The target is a YcaO domain-containing protein from Streptomyces.

Target sequence: MHDEFLCHVTAYGVCGGRRIGVPLGTYRAPTLALALWWLRDRASWMAERLDPRPEAEHFPPSSLVPVADTVPDVPAALRTWCGDVDQQELVADELAAGRLVRIAVSDDTTEYELLAESVDALRMQRTIPALVMPVA

Starting nanobody, numbered sequentially rather than by an antibody scheme: EVQLVESGGGVVQPGGSLRLSCAASGSTNKINEYYWYRQAAGIERELIATIGKKDKTEYVDSVKGRFTISRDNSENTMYLQMNSLRAEDTGLYYCAAEIKYGYNSALYWGQGTLVTVSS

Co-folded model of the target and the binder:
Amino acid sequence: MHDEFLCHVTAYGVCGGRRIGVPLGTYRAPTLALALWWLRDRASWMAERLDPRPEAEHFPPSSLVPVADTVPDVPAALRTWCGDVDQQELVADELAAGRLVRIAVSDDTTEYELLAESVDALRMQRTIPALVMPVA
Amino acid sequence: EVQLVESGGGVVQPGGSLRLSCAASGSTNKINEYYWYRQAAGIERELIATIGKKDKTEYVDSVKGRFTISRDNSENTMYLQMNSLRAEDTGLYYCAAEIKYGYNSALYWGQGTLVTVSS
């Protein structure tokens, strides 16, 4: 039935009064479980880049992450989302039902967006029967 | 859970007008944004108009100036006023709504209403 999922991660900022999206990753997941895993992996990766935990001392010294010591809502929100079993179940249920799901967190400069949707549901929504007019 | 029901589609001549309605029921207080999409035969579903918080609206260029999205919060209903209709506007028109759950949201769809522009 629903055997693949399209997943996207994007960071949005404002440049010159315009909203600019920077793609941070895409993935065509062969299963629901892999889609959920990939979204959590990307969320964790973003959280670590924005606010590395103290025991992550093995980061290369030349890692260039332009992150203040506290980006107060985004890293914590991403880590909370990853560990919140109820929110993870809701995402799974919505994806299994064929709905597009969106996870969004933002600070005062950037919005981070994770999207996922079923390939089969997207295809069914895009395919409409031809309009046939009766010929008199 | 939210249910969306479109109405107002029909057959109209080029240059004519139609007003589509999208009635929402259920957990409507969780609706963040409403959308209108359309789909012609053999073409991908196209986003054409949005209305969000504080009634902020956006339109694609192909309908700008001809179509107007609006809402009546007291009736949980969204509208699309379509003027100066053209044959290329023929298709199924879908209402959609973004429902928010914490950091998550999901997109819900109506079943669509058919608009046919022909002489």

Every structure and binding effect described here is a computational prediction, not a measurement.

The first design makes the substitution Y103N in the binder's CDR3 loop, and the predicted result is a large setback. Tyr103 rests against the target's Ala77, Trp81 and Val105, while its backbone hydrogen-bonds to Gln87 and to the backbone of Ala104. With asparagine, the binder cannot be placed reliably on the target. A small polar amide probably cannot cover this hydrophobic patch. The starting sequence remains the working design.

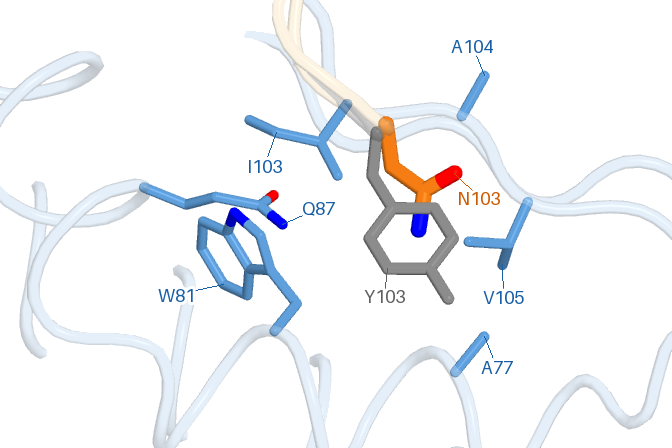
Y103N, with the old side chain in gray, the new one in orange, and target residues including Ala77, Trp81 and Val105 in blue. Only one of the repeated predictions is pictured each time, with dashes for its possible hydrogen bonds; only those that persist from model to model count as bonds in the text.

In the case of A106Y, predicted binding suffers badly. The binder's Ala106 lies against Glu94 in a target helix, whereas the tyrosine variant has no dependable binding mode. The likely reason is that a space suited to a methyl group cannot take an aromatic ring. Alanine stays.

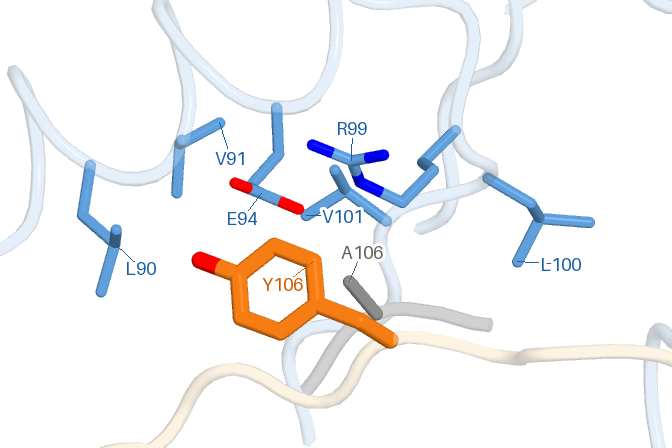
A106Y among target residues including Leu90, Glu94 and Val101.

Carrying Y103I, the binder is expected to attach more firmly. Isoleucine keeps the contacts with the target's Trp81 and Val105 and the backbone bond to Ala104, and it reaches the target's own Ile103. It gives up Ala77 and Gln87, and the binder's Asn104 loses its bond to the Gln87 backbone. A branched hydrocarbon seems to fit the target strand well enough to outweigh these losses. Y103I enters the working design.

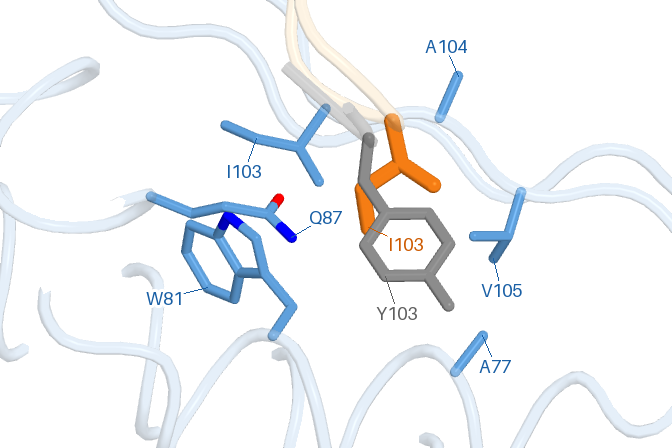
Y103I beside the target's Trp81, Ile103, Ala104 and Val105.

With E98D, the binder is predicted to hold the target much as before. Glu98, in CDR3, forms a salt bridge with the target's Arg102. Aspartate has the same charge but is one methylene shorter and finds no lasting partner, which suggests that this bridge contributes little. Glu98 is retained.

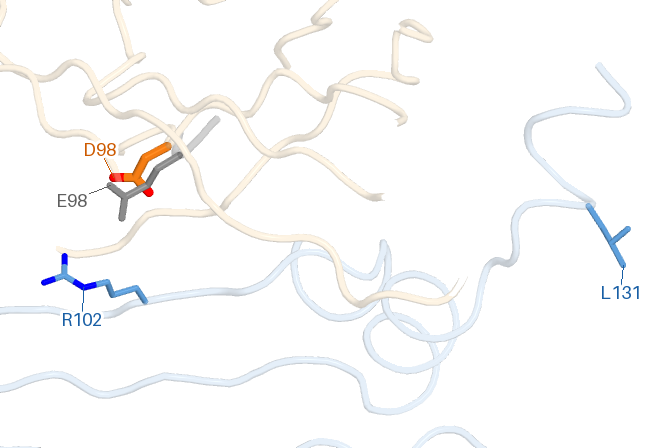
E98D with the target's Arg102 and Leu131.

On making N104I, computed binding goes up. In the working design, Asn104 of CDR3 hydrogen-bonds to the target's Trp81 and Gln87 and touches Val91. Isoleucine nestles against all of these and Leu90 as well. This helical surface is largely nonpolar, so burying it plausibly gains more than hydrogen bonds that water could also supply. The working design now carries Y103I and N104I.

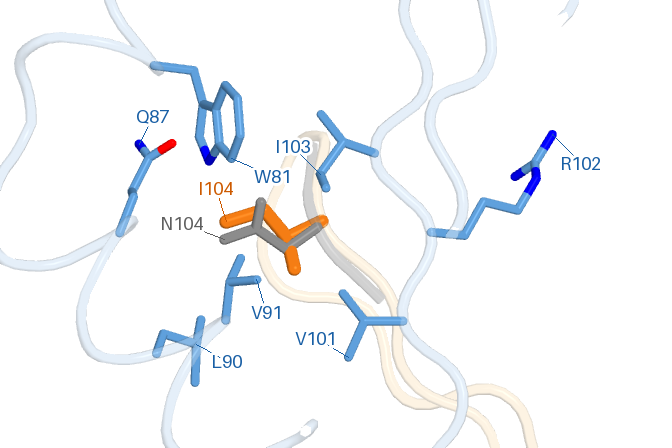
N104I among the target's Trp81, Gln87, Leu90 and Val91.

In summary, the next substitution, S105E, is a major predicted setback. The binder's Ser105 pairs backbone to backbone with the target's Arg102. Glutamate preserves that pairing and adds a salt bridge to the arginine, but the binder's Glu98 loses its own. The binder's Tyr101 also loses a hydrogen bond to target Glu94, and framework Thr90 parts from target Pro134. The new charge may merely compete for an occupied partner while unsettling the loop. Serine is kept.

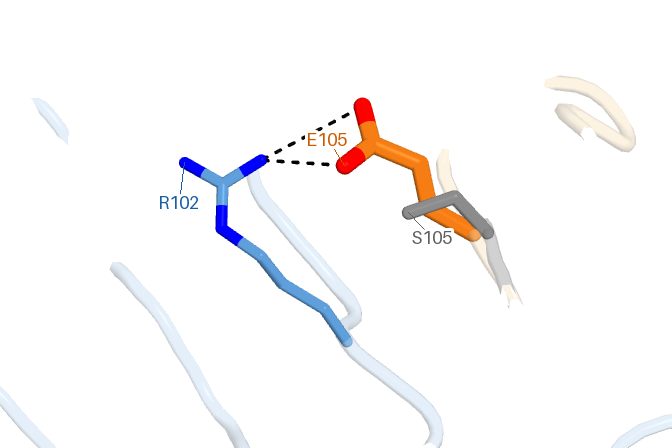
S105E next to the target's Arg102.

As for Y108R, modelled binding suffers severely. Tyr108, at the end of CDR3, both lies against and hydrogen-bonds to the target's Glu94 and Arg99. The arginine variant yields no trustworthy arrangement of the complex. A neutral ring with a hydroxyl can serve both oppositely charged neighbours, whereas arginine is presumably repelled by Arg99. The substitution is dropped.

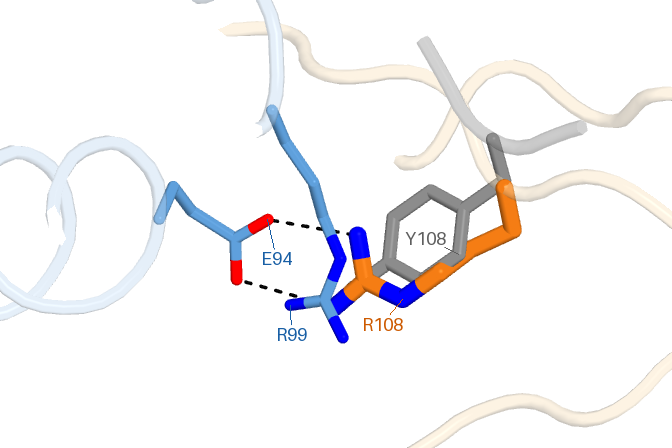
Y108R with the target's Glu94 and Arg99.

Carrying I104L, the binder is expected to attach with about equal firmness. Leucine retains the target's Gln87, Leu90 and Val91 and exchanges Trp81 for the target's Ile103. Elsewhere, the backbone of binder Tyr101 gains a hydrogen bond to Gln87, while binder Thr90 leaves Pro134. The site appears tolerant of a change in branching, and Ile104 stays.

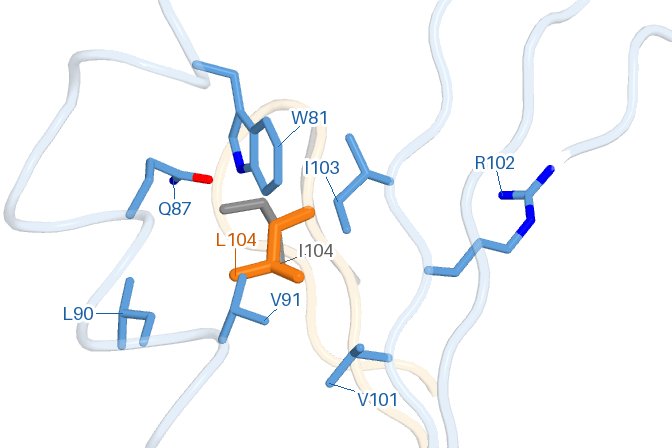
I104L amid the target's Trp81, Gln87, Leu90, Val91 and Ile103.

With I104V, the prediction is that the binder may well bind just as before. The smaller valine no longer reaches the target's Trp81 but still meets Gln87, Leu90 and Val91, and the binder's Tyr101 and Thr90 respond as they do to leucine. Aliphatic character seems to matter more here than exact shape. The working design is unchanged.

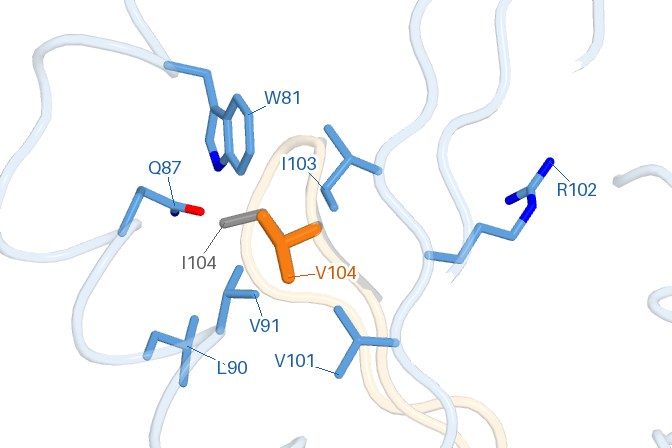
I104V amid the target's Trp81, Gln87, Leu90 and Val91.

After Y108E, predicted binding goes down sharply. Glutamate forms a salt bridge with the target's Arg99 but abandons tyrosine's contacts with Glu94. The binder's Glu1 loses its bridge to Arg99, and Tyr101 its bond to Glu94. A charge that suits one member of this target pair probably repels the other, and the ring's broad surface is gone too. Tyr108 remains.

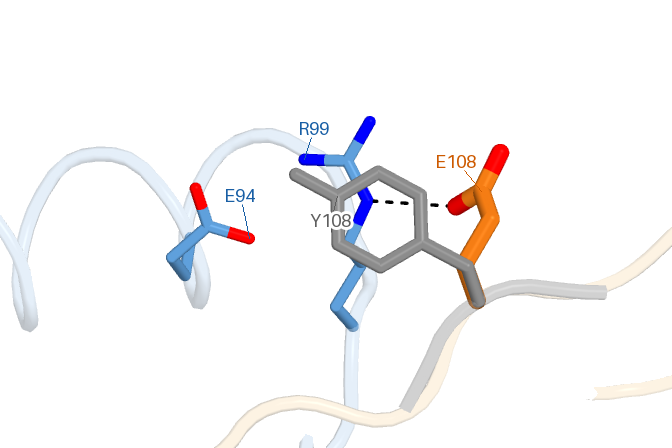
Y108E beside the target's Glu94 and Arg99.

The computed verdict on L107D is a setback. Leu107 of CDR3 holds the target's Leu100 through a hydrogen bond between backbones. Aspartate keeps this and adds a salt bridge to the target's Arg102, but the neighbouring binder Tyr108 no longer rests on Glu94. The bridge may not repay the cost of drawing a carboxylate out of water. Leucine is retained.

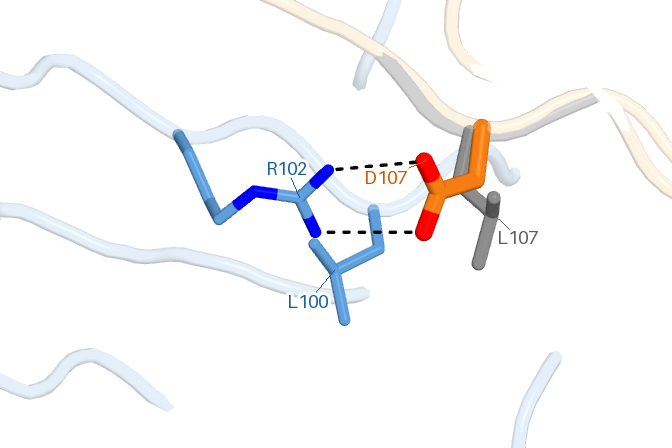
L107D with the target's Leu100 and Arg102.

Turning to S105W, predicted binding suffers. Tryptophan maintains serine's backbone bond and lays its ring against the target's Arg102. However, the binder's Thr90 separates from target Pro134, and target Glu94 loses both its bond to Tyr101 and its close fit with Tyr108. The bulky indole may disturb more than its added contact is worth, and it is not adopted.

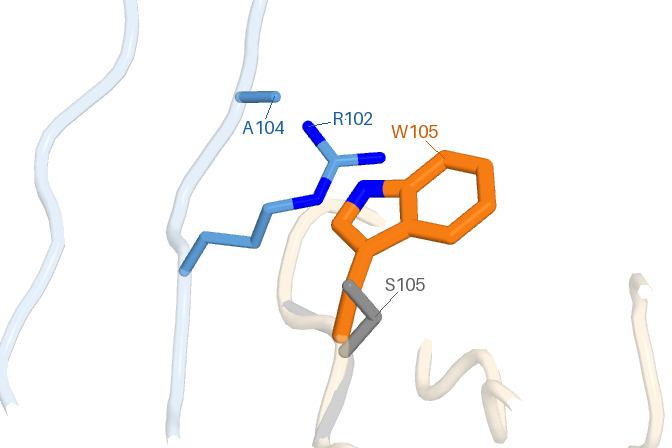
S105W near the target's Arg102 and Ala104.

Carrying I103E, the binder is expected to attach far less firmly. The binder's isoleucine sits among the target's Trp81, Ile103 and Val105, and with glutamate there no reliable complex emerges. Burying a charge among these groups is likely to be costly. Together with Y103N, this points to a need for a hydrophobic side chain, and isoleucine stays.

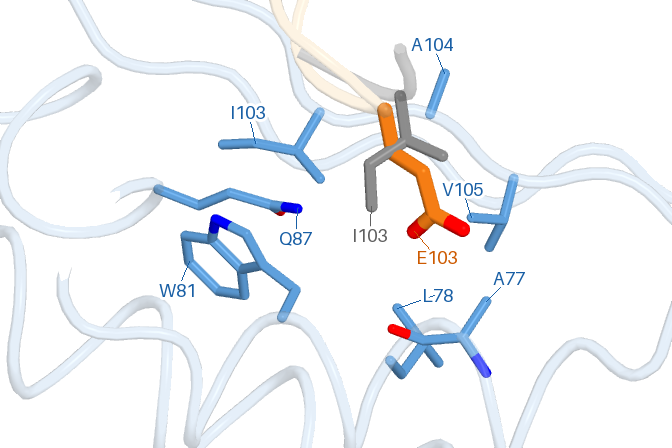
I103E, laid onto the earlier design's pose, with the target's Trp81, Ile103 and Val105.

With Y101V, the binder is predicted to bind less avidly. Tyr101, in CDR3, touches the target's Leu90 and hydrogen-bonds to Glu94, while valine keeps only Leu90. The binder's Leu107 gains contact with target Leu100, and its Thr90 loses Pro134. Tyrosine's greater reach and polar tip probably suit a helix that presents both nonpolar and acidic groups. Tyr101 is kept.

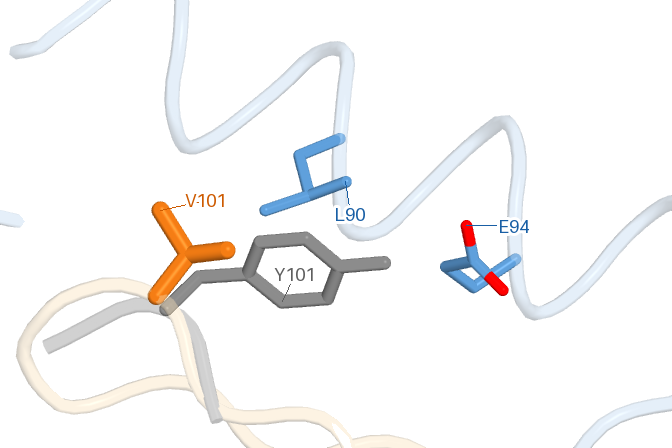
Y101V beside the target's Leu90 and Glu94.

On making Y108K, computed binding falls steeply. Lysine still lies along the target's Arg99, but this brings like charges together, and tyrosine's hydrogen bonds disappear. The bond from binder Tyr101 to target Glu94 goes as well. Since either charge fares badly at position 108, the neutral aromatic side chain itself appears to matter, and it is retained.

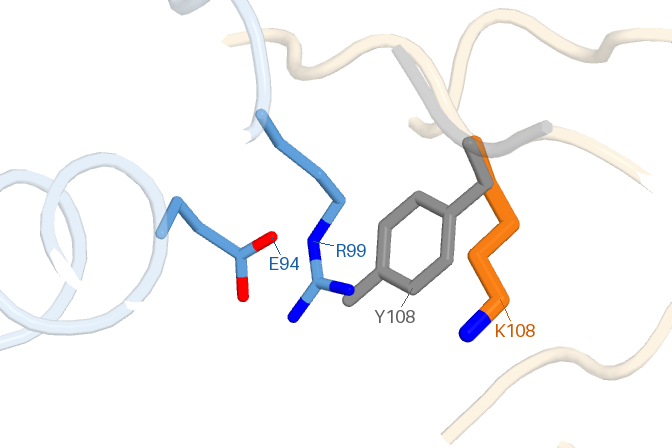
Y108K near the target's Glu94 and Arg99.

The predicted result for S105Y is an improvement. Tyrosine keeps serine's backbone bond and spreads over the target's Arg102 and Ala104, while framework Leu92 gains contact with target Val132. Target Glu94 loses its bond to Tyr101 and its close fit with Tyr108, just as with tryptophan, so those losses cannot alone explain the earlier result. The difference may be that the smaller ring also settles onto Ala104, which neither tryptophan nor glutamate does. S105Y joins the working design.

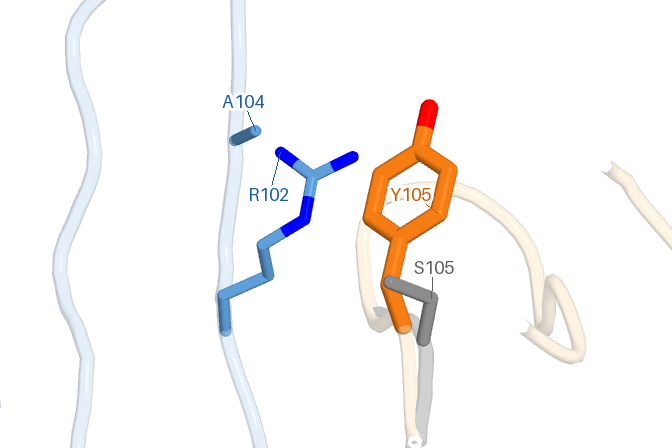
S105Y with the target's Arg102 and Ala104.

In the case of A106H, modelled binding suffers greatly. Alanine fits against the target's Glu94, but histidine leaves the binder without a well-defined position. As with A106Y, a ring is probably too large for the space, so Ala106 stays.

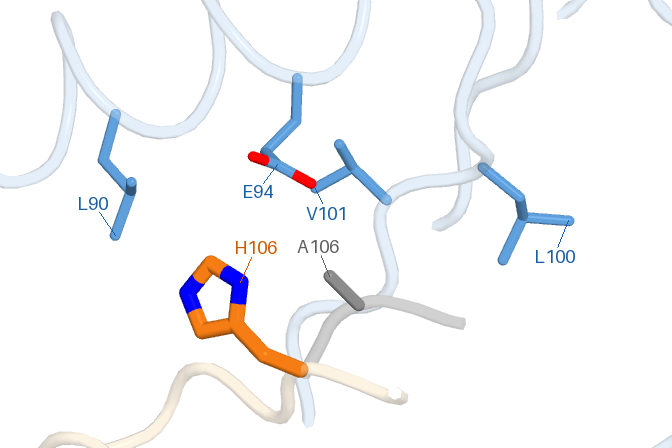
A106H among the target's Leu90, Glu94, Leu100 and Val101.

Carrying L107Y, the binder is expected to attach less firmly. Tyrosine preserves leucine's backbone bond to the target's Leu100, leans on that residue and hydrogen-bonds to Arg102. Yet the binder shifts on the target, and framework Leu92 loses Val132. The local gains seem to come at the expense of the overall fit. Leu107 is kept.

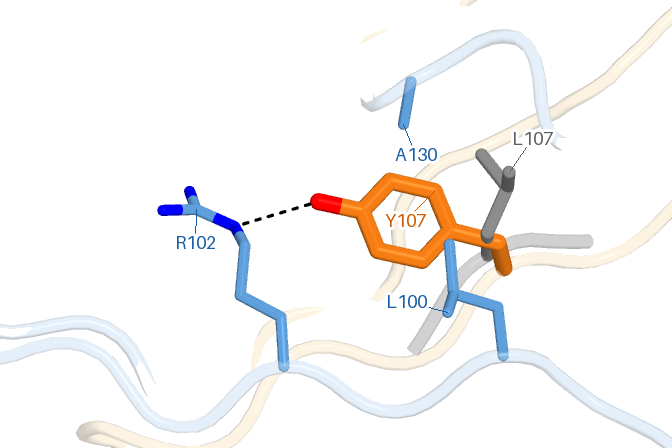
L107Y beside the target's Leu100, Arg102 and Ala130.

The best design overall combines Y103I, N104I and S105Y. It is predicted to bind far better than the starting nanobody, and its interface is modelled with confidence.

Final sequence: EVQLVESGGGVVQPGGSLRLSCAASGSTNKINEYYWYRQAAGIERELIATIGKKDKTEYVDSVKGRFTISRDNSENTMYLQMNSLRAEDTGLYYCAAEIKYGIIYALYWGQGTLVTVSS

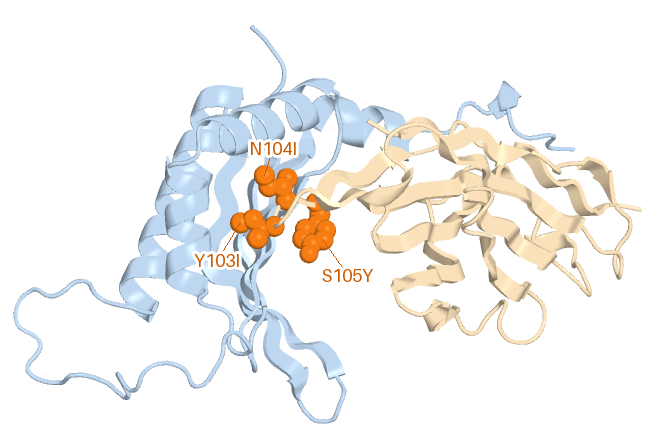
The final complex, with the target in pale blue, the binder in pale orange and the side chains that differ from the start as orange spheres.

Against this target, the predictions favor a CDR3 whose backbone at positions 103, 105 and 107 pairs with the target's Ala104, Arg102 and Leu100. Binder position 103 needs a hydrophobic side chain for the patch around the target's Trp81, with isoleucine ahead of tyrosine. Position 104 prefers an aliphatic residue against the target's Leu90 and Val91, and isoleucine, leucine and valine serve about equally. Of the residues tried, tyrosine does best at 101, 105 and 108, alanine at 106 and leucine at 107, while 98 accepts either acidic residue. The framework adds contacts with the target's Gln125, Ile128 and Val132 through Pro134, although no substitution tests their value.

The predictions disfavor asparagine or glutamate at binder position 103, rings at 106, either charge at 108, valine at 101, and extra bulk in the form of tryptophan at 105 or tyrosine at 107. They also argue against adding acids at 105, 107 or 108 to meet the target's arginines: each forms its salt bridge, yet each weakens predicted binding. The favored route is to cover the target's nonpolar surface with uncharged side chains of fitting size while preserving the backbone pairing.